Mutating a nanobody against a DUF982 domain-containing protein

Target, a DUF982 domain-containing protein: MENGPDKGFQQPVVISLDQGGEPIAVRNTRQATDLLLTQWPARRGPRHRDAVDACLKVLDGHRSTVDARNAFIEAAEEAGILVGESAH

Starting nanobody, numbered sequentially along the chain: QVQLVETGGGLVQPGGSLKLSCAASGSGLRIVGMGWYRQAPGKQRELVATMLYAGSIVSEDSVKGRFTISRDNAKNTVYLQMNSLKPEDTAVYYCNAAILGDLVEDYWGQGTQVTVSS

Modelled complex:
Amino acid sequence: MENGPDKGFQQPVVISLDQGGEPIAVRNTRQATDLLLTQWPARRGPRHRDAVDACLKVLDGHRSTVDARNAFIEAAEEAGILVGESAH
Amino acid sequence: QVQLVETGGGLVQPGGSLKLSCAASGSGLRIVGMGWYRQAPGKQRELVATMLYAGSIVSEDSVKGRFTISRDNAKNTVYLQMNSLKPEDTAVYYCNAAILGDLVEDYWGQGTQVTVSS
Repeated sequence: MENGPDKGFQQPVVISLDQGGEPIAVRNTRQATDLLLTQWPARRGPRHRDAVDACLKVLDGHRSTVDARNAFIEAAEEAGILVGESAH
Repeated sequence: QVQLVETGGGLVQPGGSLKLSCAASGSGLRIVGMGWYRQAPGKQRELVATMLYAGSIVSEDSVKGRFTISRDNAKNTVYLQMNSLKPEDTAVYYCNAAILGDLVEDYWGQGTQVTVSS
């Protein structure tokens, strides 16, 4: 079960980009990195920077996905787009 | 200091091809993504394709299968091969580099015009 099509985060992080409010369930570090670098809101603070750094280190095998998930949550809170941290 | 140098734009017939090139220069660069955005008249700038540090490619659905992004890490250069061009692809194409410093900052080239016209 852990190696299904959405391996990565133990639980999804749900965000809502400012495009009509539709939520996005972010399920792994690659998806998180894509959003951070190509679709993030214009204000990019230090939590965004830390999330990018953490995600890249996970992709390089140097940090755990738990670390990337936590950093991503903090970046989403900073940007005001966090909806939820659990989707069961 | 980061400089992005773009080449390869031009006028082409529908169904034709172009290859764009963008080289990043500067010292101490932590490039976390490089790619291409485009802006047509009266529209917002939109992502075309970008290649992230670990090799992931993010691209717009309307260009998948027609546009291919590649890079040469030794030269900090990204390429966009554009095939099967359509009039709707007409836009100014901007090179983008995302660089990790105290913040993540986007740097932009001056843009190169691509015109697809019969």

Every structure and every change in binding here is a prediction, not a measurement.

1. The first parent, or best design so far, is the starting nanobody, whose Y53 in CDR2 rests against target L56. True or false: Y53N changes predicted binding very little. Result: False; predicted binding deteriorates sharply, and the candidate cannot be placed reliably on the target. A small, polar asparagine probably cannot cover the leucine as an aromatic ring does.

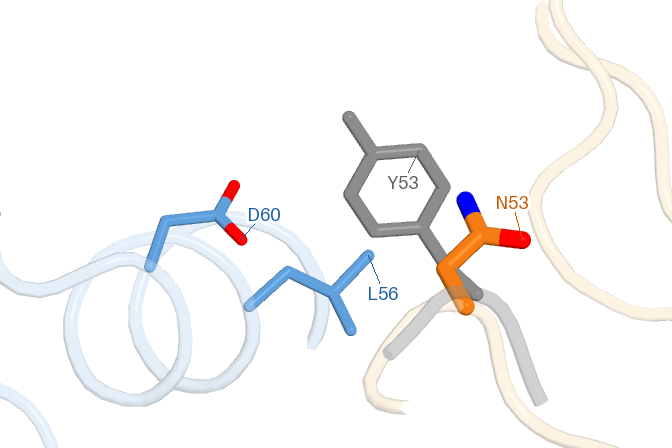
Y53N overlaid on the parent's pose near target L56 and D60, with the old side chain gray, the new one orange and target residues blue. Throughout, dashed lines are the polar contacts of just the one model drawn; only those that persist from model to model count as bonds in the text.

2. Binder S56 in CDR2 grazes target R30 and D34, while the backbone of G101 in CDR3 hydrogen-bonds to target R49. What's the verdict on S56P with G101R? Result: Unfavourable, with much weaker predicted binding and no dependable pose. Proline may strain CDR2, and arginine brings bulk and positive charge toward R49, but their effects cannot be separated.

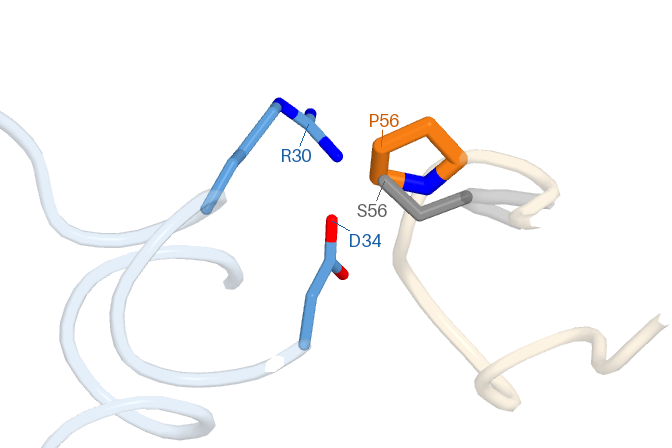
S56P overlaid on the parent's pose, beside target R30 and D34.

3. Binder V32 in CDR1 sits against target L37 and L56. If V32F were the only difference from the parent, would predicted binding remain the same? Result: No, it would fall steeply, and the binding mode becomes uncertain. Phenylalanine is also hydrophobic, so the likely problem is too little room between these helical leucines.

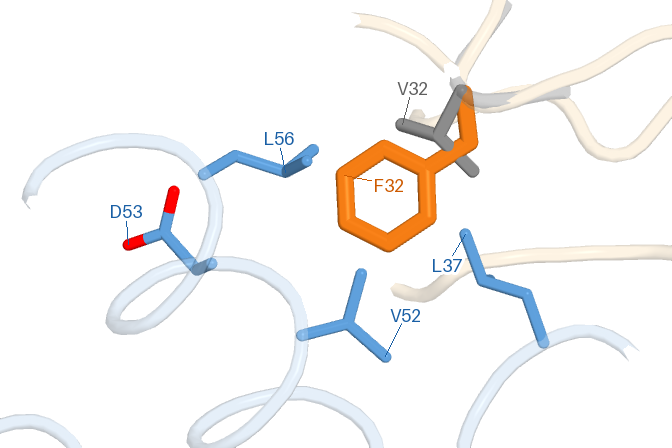
V32F overlaid on the parent's pose, among target L37, V52, D53 and L56.

4. Binder A98 in CDR3 has no consistent contact with the target. Is the A98V candidate predicted to be affinity-enhancing, affinity-reducing or neutral? Result: Neutral in the prediction, so the parent stays. Valine just reaches target L37, apparently too lightly to matter.

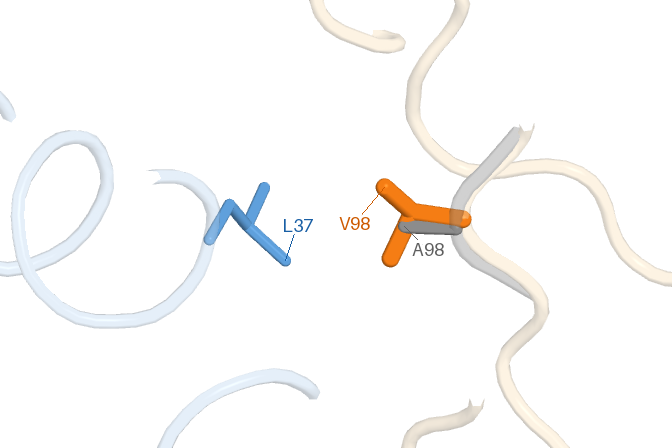
A98V beside target L37.

5. Binder D102 in CDR3 brushes target R49. Could D102E give the binder a tighter predicted hold? Result: No, the modelled hold stays similar, and the mutation is not kept. Glutamate brushes R49 too, preserving the negative charge with no evident benefit from its extra length.

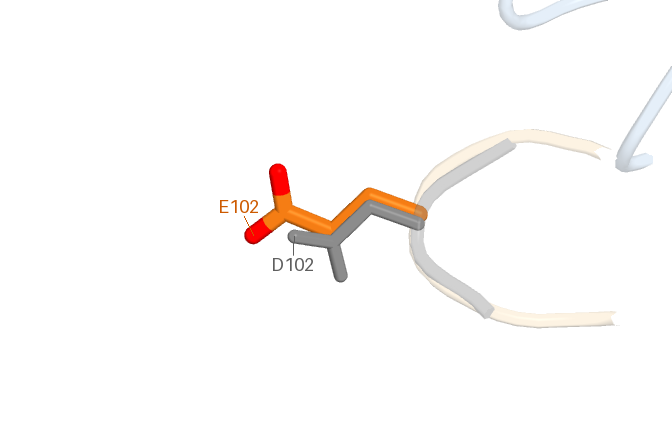
D102E, with no target residue close enough to be drawn.

6. Binder D106 in CDR3 forms a salt bridge with target R44. Following D106N, how does the candidate compare with the parent? Result: It is predicted to bind worse. Asparagine keeps only a faint contact with R44. Because it is nearly the same shape as aspartate, the missing charge is the likely cause.

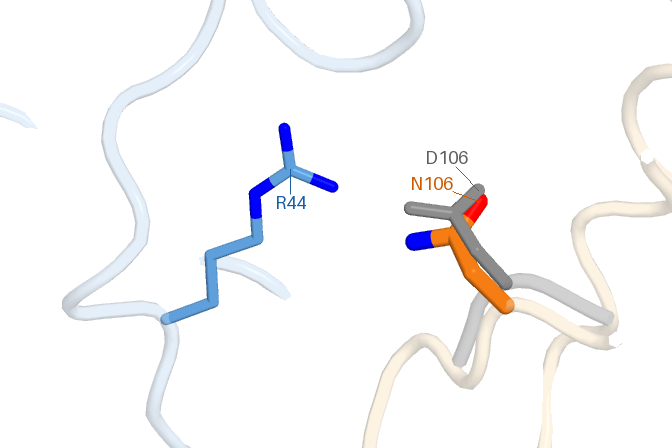
D106N beside target R44.

7. In CDR3, binder L103 lies against target G45 and P46, and D106 pairs with target R44. True or false: L103F with D106R changes predicted binding very little. Result: False; predicted binding deteriorates greatly, leaving no trustworthy pose. Arginine would put a like charge where the salt bridge was, though the bulkier phenylalanine may contribute too.

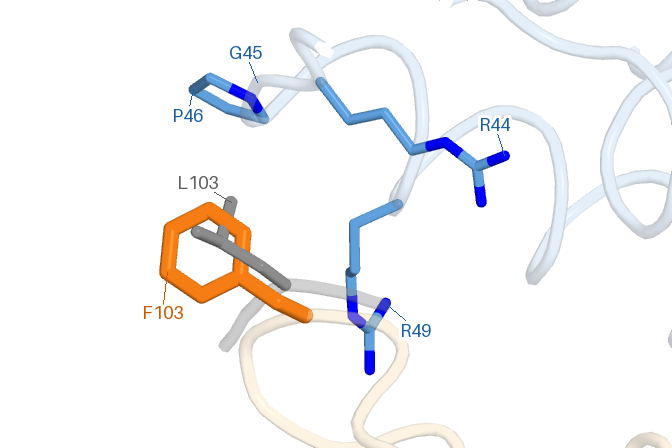
L103F near target R44, G45, P46 and R49.

8. In CDR3, binder A98 lacks a steady contact, while L100 leans on target R49 and D53. What's the verdict on A98M with L100D? Result: Unfavourable, with far weaker predicted binding and no settled placement. Aspartate gives up a hydrophobic surface and may repel D53, while methionine may crowd the interface. Neither is tested alone.

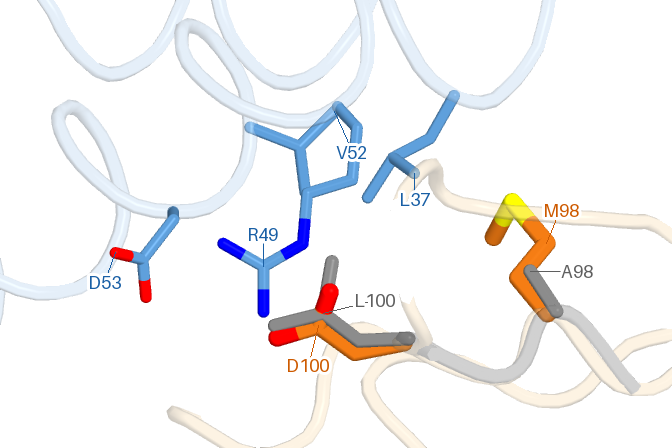
L100D and A98M overlaid on the parent's pose, near target L37, R49, V52 and D53.

9. Binder V58 in CDR2 touches target D34, and the G101 backbone bonds to target R49. If V58T and G101Y were the only differences from the parent, would predicted binding remain the same? Result: No, it would drop greatly, and the pose becomes unreliable. Both candidates that replace G101 fare badly, suggesting that the loop needs glycine's small size or flexibility, but each carries a second mutation.

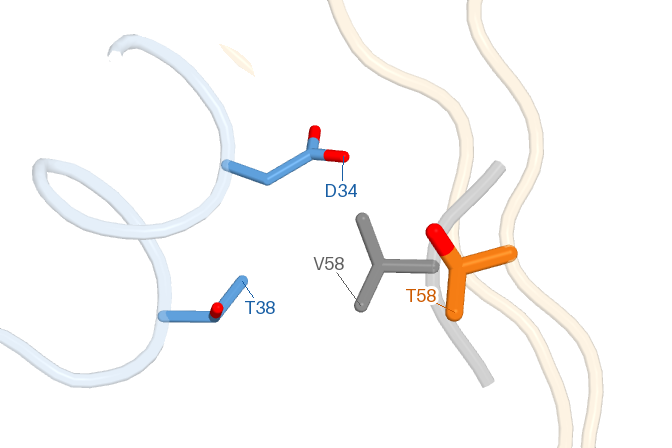
V58T near target D34 and T38.

10. Binder S56 lightly touches target R30 and D34, and V104 in CDR3 nestles against target H48, R49 and V52. Is S56A with V104K predicted to be affinity-enhancing, affinity-reducing or neutral? Result: Strongly affinity-reducing in the prediction, with no convincing pose. A long, positive lysine seems ill suited to a close fit beside R49, although losing the serine hydroxyl may also count.

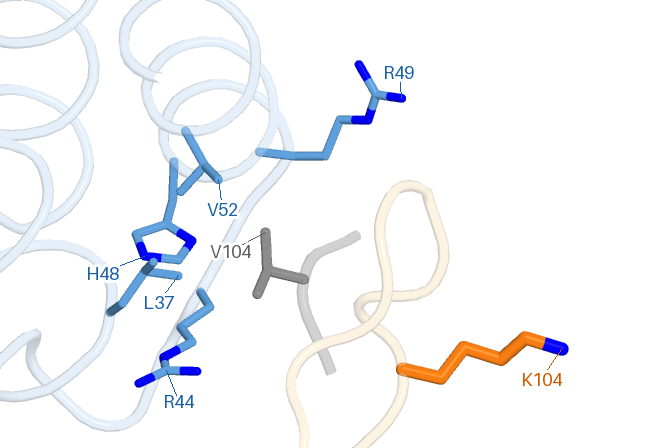
V104K overlaid on the parent's pose, among target L37, R44, H48, R49 and V52.

11. Binder D102 makes only glancing contact with target R49. Could D102H give the binder a tighter predicted hold? Result: No, the modelled hold is looser. Histidine still grazes R49, but binder V32 loses its contact with target L37. Since glutamate is tolerated here, a negative charge near R49 may help even without a salt bridge.

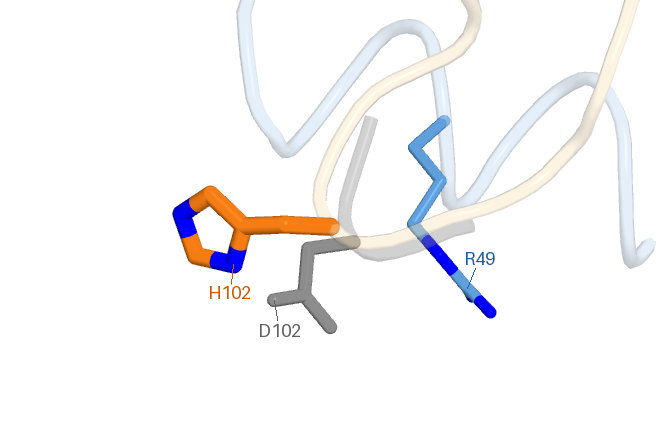
D102H beside target R49.

12. Binder L52 in CDR2 covers target T33, D34 and L37. Following L52D, how does the candidate compare with the parent? Result: It is predicted to bind far worse, and its position on the target is uncertain. Aspartate probably fails both by removing hydrophobic cover from L37 and by bringing negative charge up to D34.

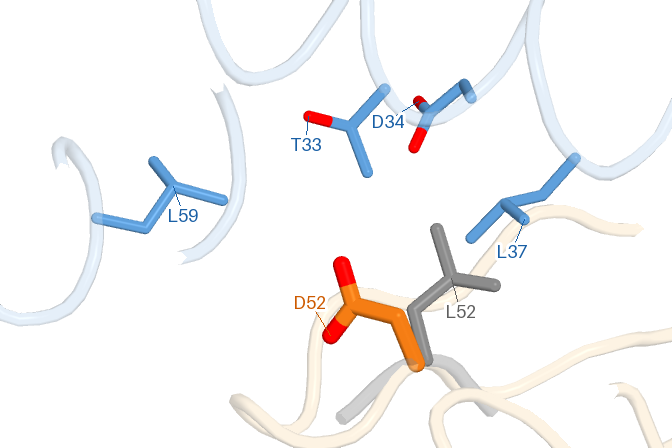
L52D overlaid on the parent's pose, near target T33, D34, L37 and L59.

13. Binder L52 meets target T33, D34 and L37, and binder L100 meets target R49 and D53. True or false: L52I with L100I changes predicted binding very little. Result: True; predicted binding is about the same, and the parent stays. Both isoleucines keep the leucines' contacts, though binder Y53 slips off target L56. Similar size and hydrophobicity seem sufficient at these positions.

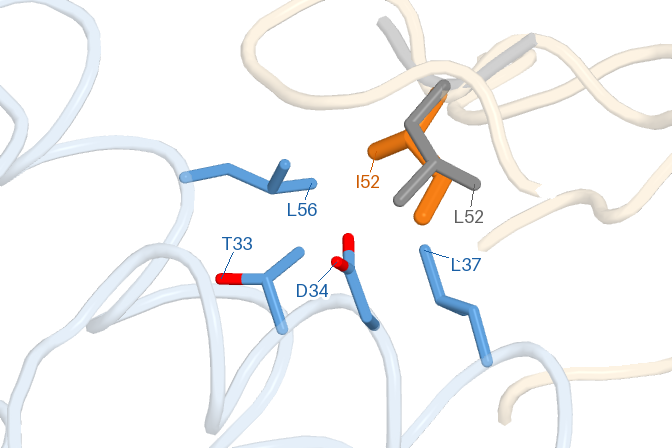
L52I near target T33, D34, L37 and L56.

14. In CDR2, binder A54 rests on target L59, and S56 skims target R30 and D34. What's the verdict on A54T with S56T? Result: Favourable: predicted binding improves, and this candidate becomes the parent. T54 now lies against target R30, T33 and D34 instead of L59, hydrogen-bonding to D34 and making a backbone hydrogen bond to R30. T56 also touches D34 and hydrogen-bonds to it. Elsewhere, binder L52 reaches target T38 and binder Y53 bonds to target D60, while binder V58 leaves D34. Threonine offers a hydroxyl for the aspartate and a methyl for packing, which plausibly explains the gain, though the credit belongs to the pair.

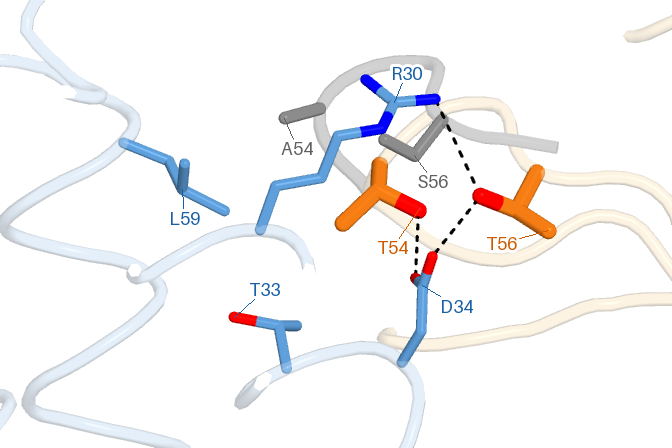
A54T and S56T near target R30, T33, D34 and L59.

15. Binder T56 touches and hydrogen-bonds to target D34, and L103 lies on target G45 and P46. If T56Y and L103E were the only differences from the new parent, would predicted binding remain the same? Result: No, it would decrease sharply, with no reliable pose. Tyrosine may be too long to reproduce threonine's bond, and glutamate replaces a hydrophobic contact with a charge. Either could be responsible.

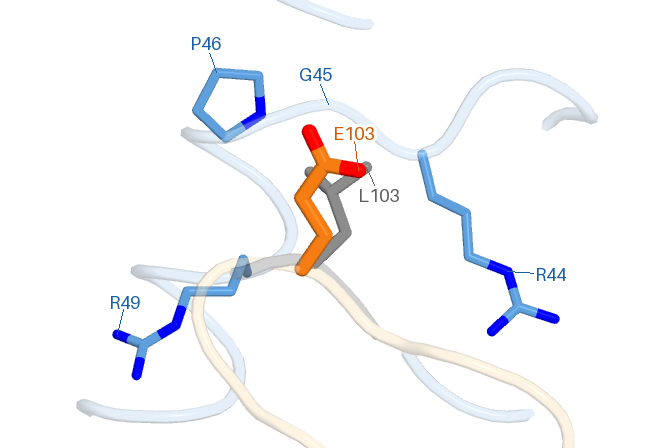
L103E overlaid on the parent's pose, near target R44, G45, P46 and R49.

16. Binder G55 in CDR2 makes no lasting target contact, and D102 brushes target R49. Is G55L with D102E predicted to be affinity-enhancing, affinity-reducing or neutral? Result: Neutral in the prediction, and neither mutation is kept. The leucine finds no steady partner and the glutamate again only grazes R49, so the interface appears to gain nothing.

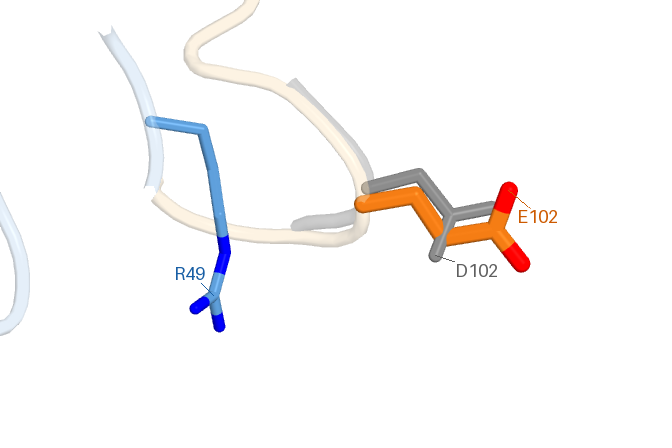
D102E beside target R49.

17. Binder T56 bonds to target D34, and in this parent L100 fits against target R49, V52 and D53. Could T56P with L100Y give the binder a tighter predicted hold? Result: No, the modelled hold is much looser and the placement doubtful. Proline has no hydroxyl to offer D34, and tyrosine may overfill the leucine's space. This pair alone cannot show which matters.

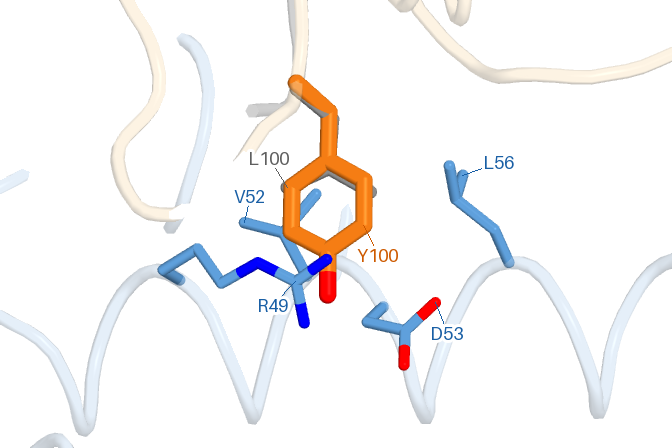
L100Y overlaid on the parent's pose, near target R49, V52, D53 and L56.

18. Binder L100 sits against target R49, V52 and D53. Following L100Y alone, how does the candidate compare with the parent? Result: It is predicted to bind far worse, again without a dependable pose. Tyrosine is therefore enough for a large loss even with T56 intact. As isoleucine is tolerated, the site seems to suit a medium-sized aliphatic side chain.

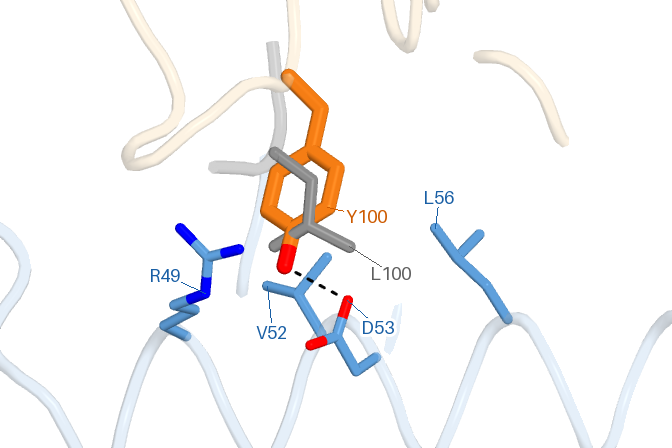
L100Y near target R49, V52, D53 and L56.

19. Binder L103 rests on target G45 and P46. True or false: L103M changes predicted binding very little. Result: False; predicted binding improves, and the mutation is kept. Methionine gives up those contacts and only brushes target R49. Meanwhile binder Y53 gains contact with target L59, and binder L52 loses target L37. A more flexible side chain might let the nanobody settle differently, but the contacts do not clearly explain the gain.

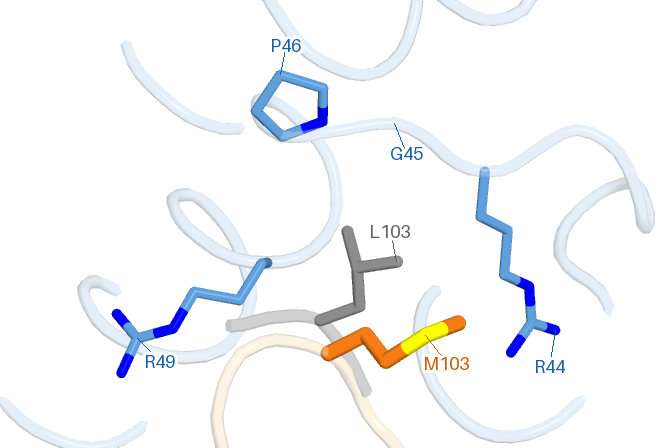
L103M near target R44, G45, P46 and R49.

The best design overall carries A54T, S56T and L103M. It is predicted to bind far better than the starting nanobody, and its interface is modelled with confidence.

Final sequence: QVQLVETGGGLVQPGGSLKLSCAASGSGLRIVGMGWYRQAPGKQRELVATMLYTGTIVSEDSVKGRFTISRDNAKNTVYLQMNSLKPEDTAVYYCNAAILGDMVEDYWGQGTQVTVSS

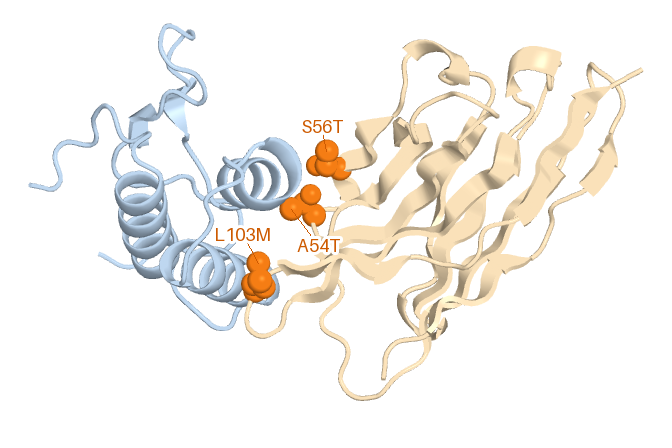
The whole final complex, with the target pale blue, the binder pale orange and the side chains that differ from the start as orange spheres.

What does this target want from a binder? The predictions favor closely fitted hydrophobic side chains on its helices. Binder V32 meets target L37 and L56, binder L100 meets target R49, V52 and D53, and binder V104 meets target H48 and V52. Binder L52 ends up against target D34 and T38. Valine suits positions 32 and 104, and leucine or isoleucine suits 52 and 100. The larger Y53 covers target L56 and L59 while hydrogen-bonding to D60.

Around this core, the predictions favor small hydrogen-bonding side chains, with binder T54 and T56 together engaging target D34. In CDR3 they favor keeping G101 with its backbone bond to target R49, methionine over leucine at 103, and acids at 102 and 106, although the D106 salt bridge to target R44 is not among the final design's main contacts. Binder R30 forms a salt bridge with target D53 in the final model, despite the like charge of target R49 nearby, but no candidate tests it.

The predictions argue against aromatic rings at binder positions 32 and 100, aspartate at 52, asparagine at 53 or 106, and histidine at 102. Proline or tyrosine at 56, large residues at 101, aspartate at 100, lysine at 104 and arginine at 106 also look unfavourable, though each appears only alongside another mutation.